# Side-chain replacements in a nanobody designed against an Hpt domain-containing protein

The target was an Hpt domain-containing protein from Roseobacteraceae.

Target sequence, possibly a single domain of the protein: MCRQISRSPLQRLLVAIGGGRDDLDELRSEYLSMAPELVQRLIGAHARGDLETLRITAHELKYNARDFGAEDLADLCEALERRARQGADIDRGELDKIAAAEENARVLLARLDLSDV

Starting nanobody, numbered sequentially rather than by an antibody scheme: QVQLVESGGGLVQAGGTLKLSCAASGSISSFYIMAWYRQAPGKQRELVASILSSGRTKYADSVKGRFTISKDNAENTLYLRMNSLKPEDTAVYYCKALERLRYGYEEYWGQGTQVTVSS

Predicted structure:
Amino acid sequence: MCRQISRSPLQRLLVAIGGGRDDLDELRSEYLSMAPELVQRLIGAHARGDLETLRITAHELKYNARDFGAEDLADLCEALERRARQGADIDRGELDKIAAAEENARVLLARLDLSDV
Amino acid sequence: QVQLVESGGGLVQAGGTLKLSCAASGSISSFYIMAWYRQAPGKQRELVASILSSGRTKYADSVKGRFTISKDNAENTLYLRMNSLKPEDTAVYYCKALERLRYGYEEYWGQGTQVTVSS
Repeated sequence: MCRQISRSPLQRLLVAIGGGRDDLDELRSEYLSMAPELVQRLIGAHARGDLETLRITAHELKYNARDFGAEDLADLCEALERRARQGADIDRGELDKIAAAEENARVLLARLDLSDV
Repeated sequence: QVQLVESGGGLVQAGGTLKLSCAASGSISSFYIMAWYRQAPGKQRELVASILSSGRTKYADSVKGRFTISKDNAENTLYLRMNSLKPEDTAVYYCKALERLRYGYEEYWGQGTQVTVSS
């Protein structure tokens, strides 16, 4: 079950970029476009057994998800990154959870009214 | 840590052109945003122009059509081309960058470069 988008990370990012909600909206749009592509990259890397690409991509998605308040997604990516670093056998189910969390966060984040940030 | 060094300021007559540069000591390709701010004596620092990670640009209304922000990822340098300069553009111009990090981001500022526009 995915949590709602945390507003605190978005509030910090808004301040850091100079307070422009239109700029935050542009960064949100960039994230919404990029996150599904990163999930596809994870799936492809897993299918090839490419643990290095899997780890790097999980790391990238983790950072981006946390910046935009998608904390459940970020936590799943952190766990995947750790397991890949340890050389653990990564099952498809872990990737399926990440894909579902990304889709849920994407819908919630797209609907979020930035005037409430 | 990223260091930002501005250059290209100076004294110019109204109507003139200047090009500011901001050299970064690290890779700028993954920054969330880079921007030019300016501060005139006795005033608050204000955003002049910004360029987002996507390459999209934003300008203060007072400079639209006159100033152009750009960056060169290969040279790790941010630029501001300022055309049709006015006395009210007189200020110290600062380069700002927001670097994406593992747990958030870090803000960097240059030391600033003086632009003085005489009438």

All structures, and all verdicts on whether binding rose, fell or held steady, were computed rather than measured.

## CDR3 and the target helices

The first variant changed the binder's Arg100 to Thr and Gly104 to Lys, both in CDR3, and it underperformed the starting design in silico. Arg100 had lain at the edge of target Asn64 and Asp67, and Gly104 had grazed the same aspartate. The variant could not be placed reliably on the target. Losing either the arginine's reach or the glycine's flexibility might have been responsible, and neither replacement was kept.

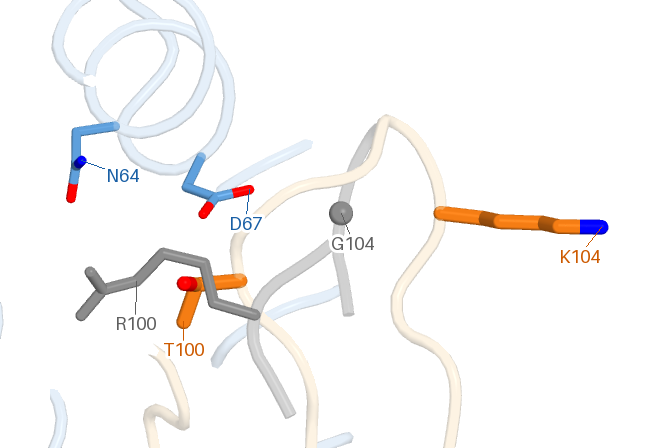
Arg100 to Thr and Gly104 to Lys are shown near target Asn64 and Asp67, with old side chains in gray, new ones in orange and target residues in blue. These views use one predicted model apiece and draw its polar contacts as dashes; a bond that most other predictions lack is treated as absent in the text.

With Leu98 to Val and Arg102 to Tyr, also in CDR3, predicted binding was stronger, and this variant became the best design so far. The smaller valine still rested against target Ala16, and the tyrosine kept the arginine's contact with target His59. Arg102 had also been close to the positive charges of target Lys62 and Arg85, so a neutral ring may have relieved repulsion, although the two replacements were not tested separately.

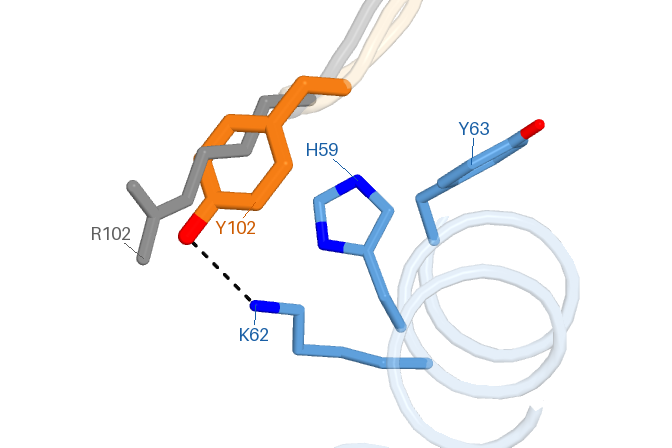
Arg102 to Tyr is shown with target His59, Lys62 and Tyr63.

Changing the binder's Arg100 to Tyr was expected to hurt greatly, and the variant was dropped. The arginine had only brushed target Glu30 and Asn64, yet with tyrosine no dependable binding arrangement emerged. Such light contacts hardly explained so large a loss, though a flexible, positive side chain may suit this acidic region better than a bulky neutral ring.

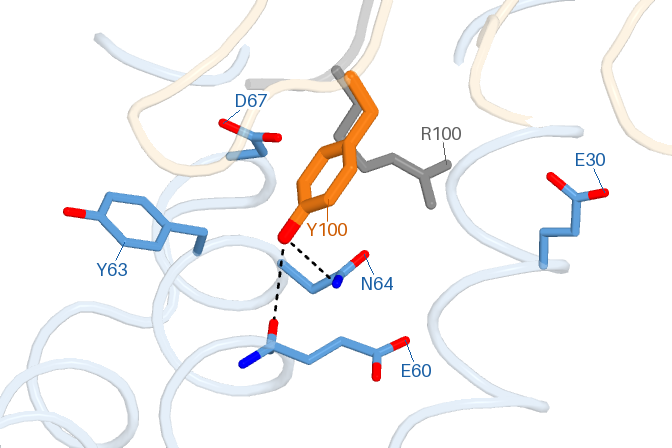
Arg100 to Tyr is shown among target Glu30, Glu60, Tyr63, Asn64 and Asp67.

Returning Tyr102 to Arg while changing Glu107 to Leu in CDR3 weakened predicted binding, so the best design so far stood. Binder position 102 stayed against target His59, and position 107 made only glancing contact with target Ala16 with either side chain. Elsewhere, the binder's Tyr105 lost a hydrogen bond to the backbone of target Arg12. The contacts did not reveal which replacement carried the cost.

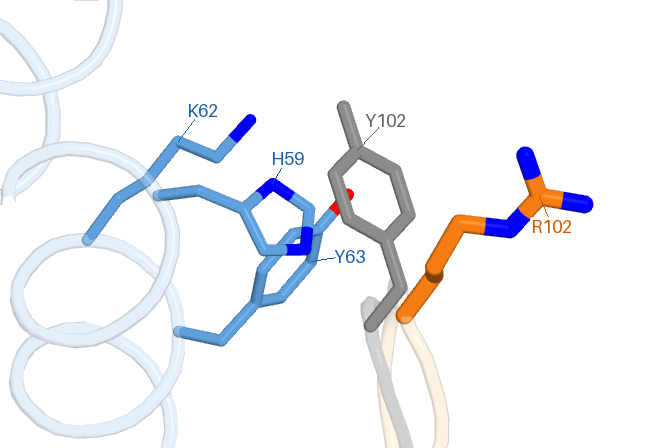
Tyr102 to Arg is shown with target His59, Lys62 and Tyr63.

A variant pairing Tyr102 to Arg with Gly104 to Arg outperformed the best design so far in silico, and both replacements were carried forward alongside Val98. Binder position 102 gave up its contact with target His59 and found no stable partner. Position 104, formerly just within reach of target Asp67, now placed a positive charge near target Arg12. These changes did not explain the gain. The binder's Tyr105 again lost its bond to the target Arg12 backbone, which suggested that this bond was dispensable.

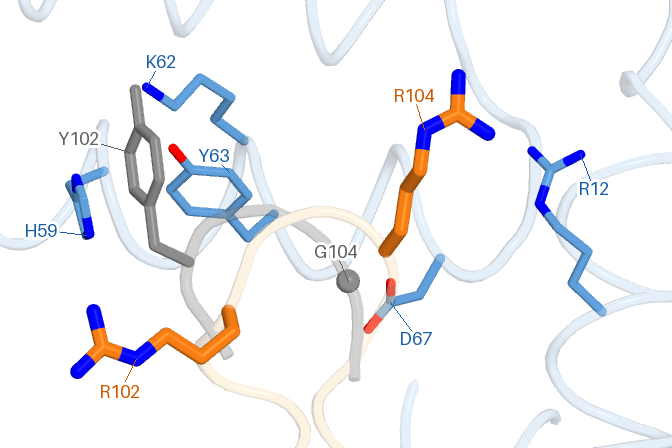
Gly104 to Arg and Tyr102 to Arg are shown with target Arg12, His59, Lys62, Tyr63 and Asp67.

## CDR2 and the target's acidic stretch

Predicted binding was much weaker after the single CDR2 replacement of Ser53 to Asp, which was not retained. The serine had formed a hydrogen bond with target Glu30, whereas the variant had no well-defined position on the target. Aspartate probably both removed a hydrogen-bond donor and brought a negative charge up against the glutamate.

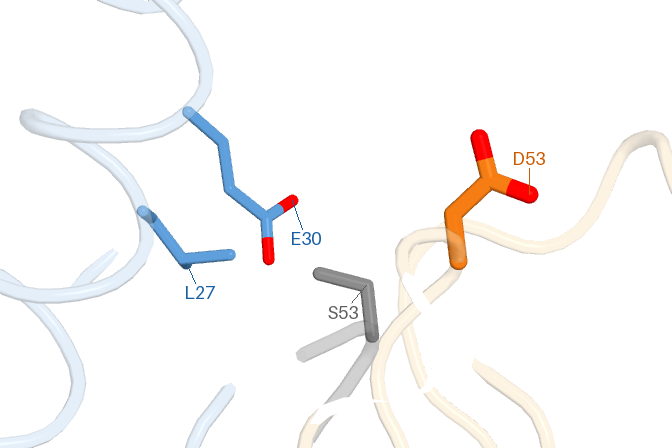
Ser53 to Asp is shown beside target Leu27 and Glu30.

Tyr32 to Phe in CDR1, combined with Arg56 to Phe in CDR2, underperformed in silico and was set aside. The binder's Tyr32 had contacted target Leu13, Leu27, Asp67 and Phe68 and had hydrogen-bonded to Asp67; phenylalanine kept only the packing against Leu13 and Asp67. The binder's Arg56 had formed salt bridges with target Asp22, Asp23 and Glu26 and a hydrogen bond to the Asp22 backbone, while Phe56 simply lay against target Glu26 and Leu27.

The nanobody also shifted. Among other changes, its Ser54 took over the bond to target Glu30 from Ser53, and its Leu52 left target Asp23. Removing a positive charge from this acidic stretch was a plausible cause of the decline, but it was not isolated.

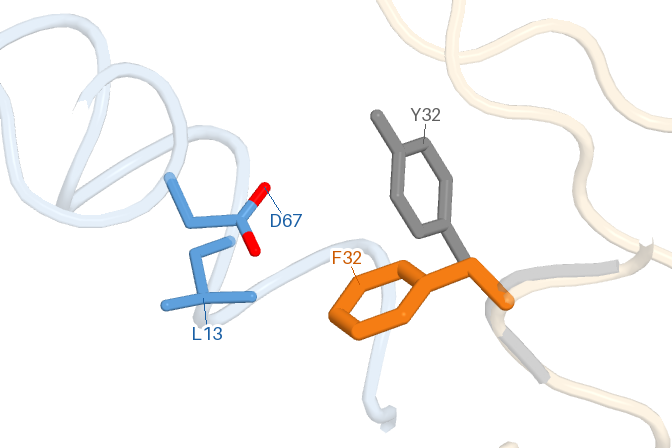
Tyr32 to Phe is shown with target Leu13 and Asp67, with the old binder superimposed on the new pose.

The CDR2 replacement of Lys58 to Ile strengthened predicted binding and became part of the best design so far. Lysine had formed salt bridges with target Asp22 and Asp23. Isoleucine gave these up, but stayed against Asp23 and reached the hydrophobic target Ile17.

The nanobody settled into a new position, in which its Ile33 met target Ala16, its framework Leu47 met target Gly18, and its Ser50 hydrogen-bonded to the backbone of target Ile17. In exchange, its Tyr32 left target Leu27 and Phe68, and its Leu52 left target Asp23. The closer fit around Ile17 apparently outweighed the salt bridges, which often contribute little when exposed to water.

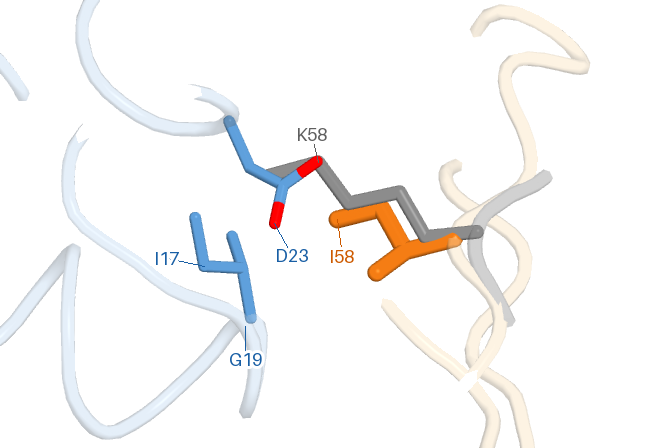
Lys58 to Ile is shown with target Ile17, Gly19 and Asp23, with the old binder superimposed on the new pose.

## The C-terminal side of CDR3

Changing the binder's Tyr103 to Phe and Tyr105 to Gly made predicted binding far weaker, and both replacements were discarded. Tyr103 had only skimmed target Arg12, but Tyr105 had lain across target Arg12, Leu13 and Ala16 and hydrogen-bonded to Asp67. No trustworthy complex was obtained for the variant. Removing the whole ring at position 105 seemed the likelier cause, since glycine offers almost no packing surface and loosens a loop, but a role for position 103 could not be excluded.

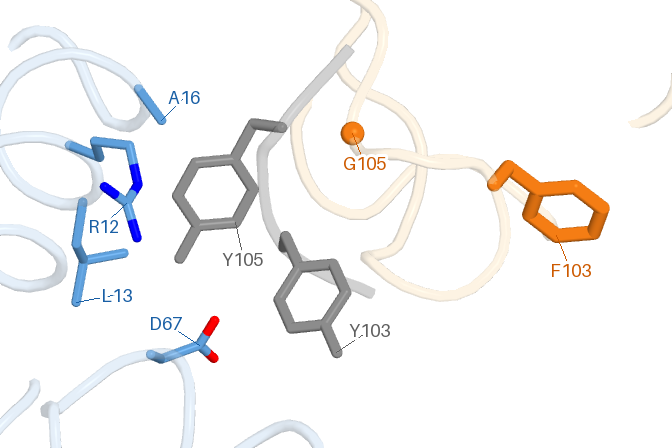
Tyr105 to Gly and Tyr103 to Phe are shown with target Arg12, Leu13, Ala16 and Asp67, with the variant overlaid on the earlier design's pose.

A variant with Glu106 to Tyr in the same loop underperformed by a wide margin in silico and was not adopted. Neither side chain made lasting contact with the target. However, the binder's Arg102, which by then lay near target Arg66 and formed a salt bridge with target Glu78, lost both interactions. Glu106 may therefore have acted indirectly, helping to hold the arginine-rich loop in shape.

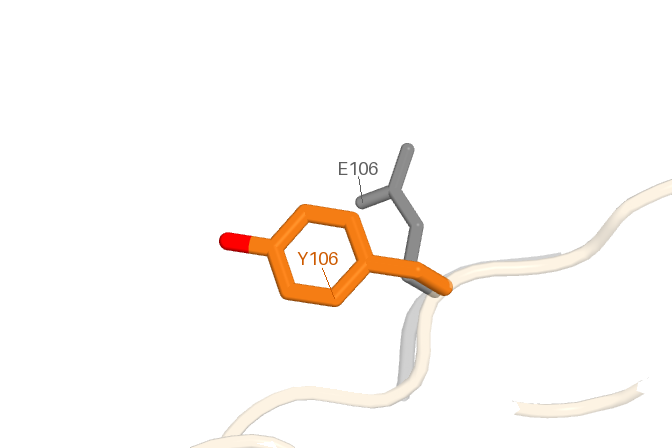
Glu106 to Tyr is shown, with no target residue near enough to be drawn.

## CDR1 and its neighboring loops

Ile33 to Val in CDR1, together with Ser53 to Asp in CDR2, left predicted binding about the same, and the best design so far was retained. The shorter valine kept contact with target Ile17 but lost Ala16. The binder's Leu52 gained contact with target Ile17, and its Lys96 moved a hydrogen bond from the backbone of target Ala16 to that of Val15. Ser53 had by then ceased to engage target Glu30, and Asp53 had no consistent partner either. This probably explained why a replacement that had been so costly before the nanobody shifted was now tolerated.

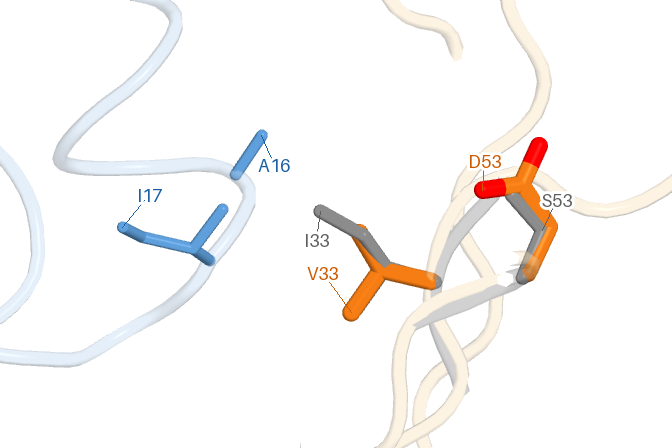
Ile33 to Val and Ser53 to Asp are shown with target Ala16 and Ile17.

The combination of Tyr32 to Leu in CDR1 and Tyr103 to His in CDR3 was expected to hurt, and it was not kept. Tyr32 had pressed against target Leu13 and Asp67 and hydrogen-bonded to the latter, whereas leucine scarcely reached either. Binder position 103 remained at the fringe of target Arg12. The visible loss thus lay at position 32, although the histidine could also have contributed.

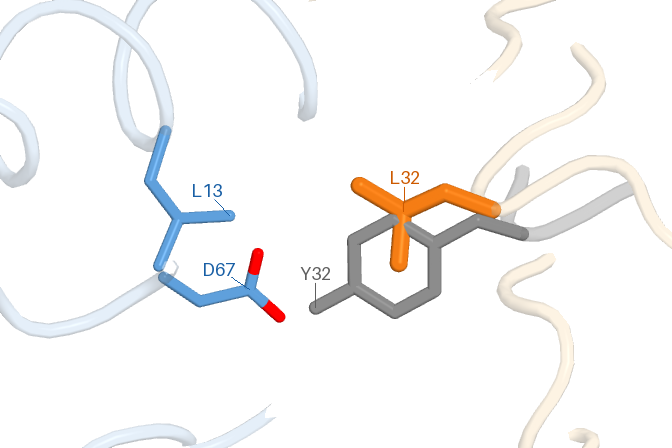
Tyr32 to Leu is shown with target Leu13 and Asp67.

On its own, the binder replacement Tyr32 to Phe roughly matched the best design so far in silico, and the tyrosine stayed. Phenylalanine preserved the packing against target Leu13 and Asp67 but could not form the hydrogen bond. In this arrangement, the aromatic ring appeared to matter more than its hydroxyl.

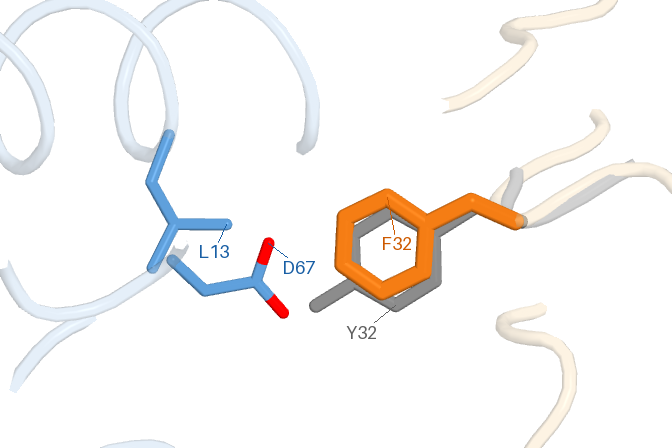
Tyr32 to Phe is shown with target Leu13 and Asp67.

Met34 to Leu in CDR1 made no appreciable difference to predicted binding and was not carried forward. Neither residue engaged the target consistently, so this exchange of similar hydrophobic side chains probably had little at the interface to disturb.

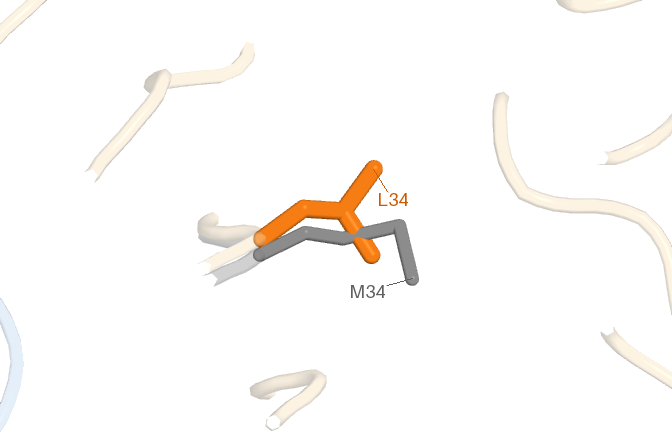
Met34 to Leu is shown without target residues, none being close enough to draw.

Predicted binding also held level when the binder's Tyr32 to Phe was joined by Val98 to Ile, leaving the best design so far unchanged. Phe32 again kept its packing without the hydrogen bond to target Asp67. In CDR3, the larger isoleucine sat firmly against target Ala16, which valine had by then touched only lightly. However, the binder's Lys96 lost its bond to the backbone of that alanine, and its Tyr105 lost contact with target Leu13, so gains and losses may have cancelled.

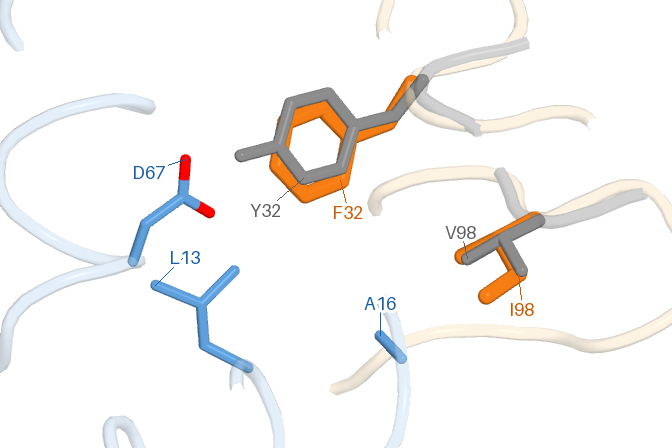
Tyr32 to Phe and Val98 to Ile are shown with target Leu13, Ala16 and Asp67.

A variant carrying Tyr32 to Trp in CDR1 and Tyr105 to Asp in CDR3 underperformed in silico and was dropped. Tryptophan kept the tyrosine's contacts, including the hydrogen bond to target Asp67, and extended onto target Arg12 and Ala16. Asp105 formed a salt bridge with target Arg12 but gave up the broad packing and hydrogen bond of Tyr105.

The nanobody moved, bringing its Ser50, Leu52 and Ser53 against target Ile17, Asp67 and Tyr63, respectively. Its Arg56 lost a salt bridge to target Glu26, and its Arg100 lost both contact with target Tyr63 and a salt bridge to Asp67. A larger ring at position 32 seemingly could not substitute for the one removed at 105, and may itself have contributed to the shift.

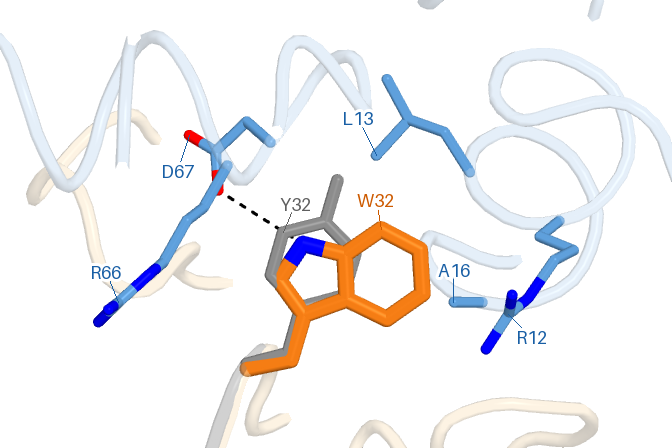
Tyr32 to Trp is shown with target Arg12, Leu13, Ala16, Arg66 and Asp67, with the old binder superimposed on the new pose.

Arg56 to His in CDR2 was expected neither to help nor to hurt, and the arginine was retained. It had formed salt bridges with target Glu26 and Glu30 while lying along Leu27 and Glu30. Histidine contacted the same target residues and hydrogen-bonded to Glu30. A polar side chain that combined packing with hydrogen bonding therefore seemed sufficient here, even without salt bridges.

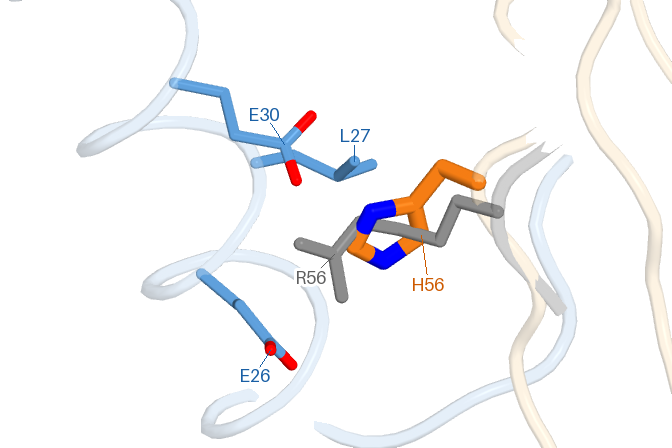
Arg56 to His is shown with target Glu26, Leu27 and Glu30.

With Ile33 to Met in CDR1 and Tyr103 to Lys in CDR3, predicted binding was far weaker, and the variant was rejected. Ile33 had nestled against target Ala16 and Ile17, and Tyr103 had made marginal contact with target Arg12. The variant's placement was too uncertain to assign new contacts. Methionine may have fitted less well than a compact branched side chain, or lysine may have been repelled by target Arg12.

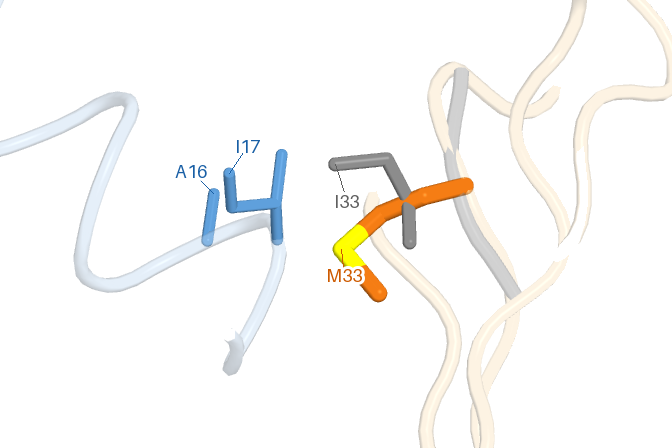
Ile33 to Met is shown with target Ala16 and Ile17, with the variant overlaid on the earlier design's pose.

## The interface as a whole

The best design overall carried Lys58 to Ile, Leu98 to Val and Gly104 to Arg, with position 102 restored to its original arginine. It far outperformed the starting nanobody in silico, and its interface was predicted with confidence.

Final sequence: QVQLVESGGGLVQAGGTLKLSCAASGSISSFYIMAWYRQAPGKQRELVASILSSGRTIYADSVKGRFTISKDNAENTLYLRMNSLKPEDTAVYYCKAVERLRYRYEEYWGQGTQVTVSS

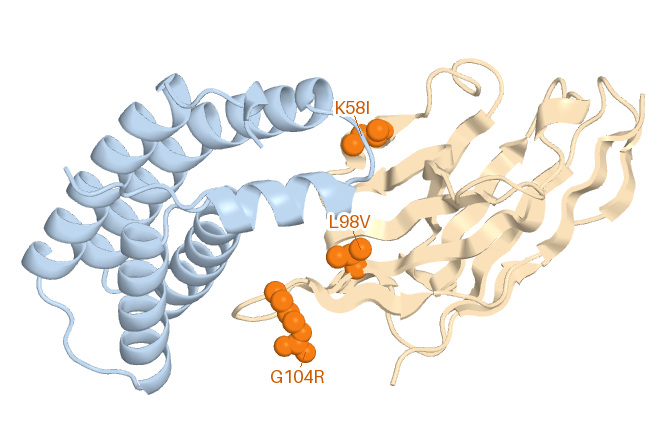
The whole final complex is shown with the target in pale blue, the binder in pale orange and the side chains that differ from the start as orange spheres.

The predictions favored a binder that covered the hydrophobic patch of target Leu13, Ala16 and Ile17. This meant aromatic rings at binder positions 32 (Tyr or Phe) and 105 (Tyr), and branched hydrophobic side chains at 33 (Ile or Val) and 58 (Ile). Ile58 was the only gain traced to a single replacement. Around the patch, the binder's Leu47 met target Gly18, while its Ser50 and Lys96 hydrogen-bonded to the target backbone.

Toward the target's acidic residues, the predictions favored positive or hydrogen-bonding partners: Arg or His at binder position 56 for target Glu26 and Glu30, and Arg at 100 for target Asp67 and nearby Tyr63. The binder's Arg102 reached target Glu78, although its own contribution was never isolated.

The predictions argued against Tyr at binder position 100, Asp at 53 when it faced target Glu30, and Tyr in place of Glu106, even though that glutamate lay outside the contact surface. With less certainty, because the evidence came from paired replacements, they also disfavored Phe at 56, Met at 33, Lys at 103, and the loss of the aromatic ring at either 32 or 105.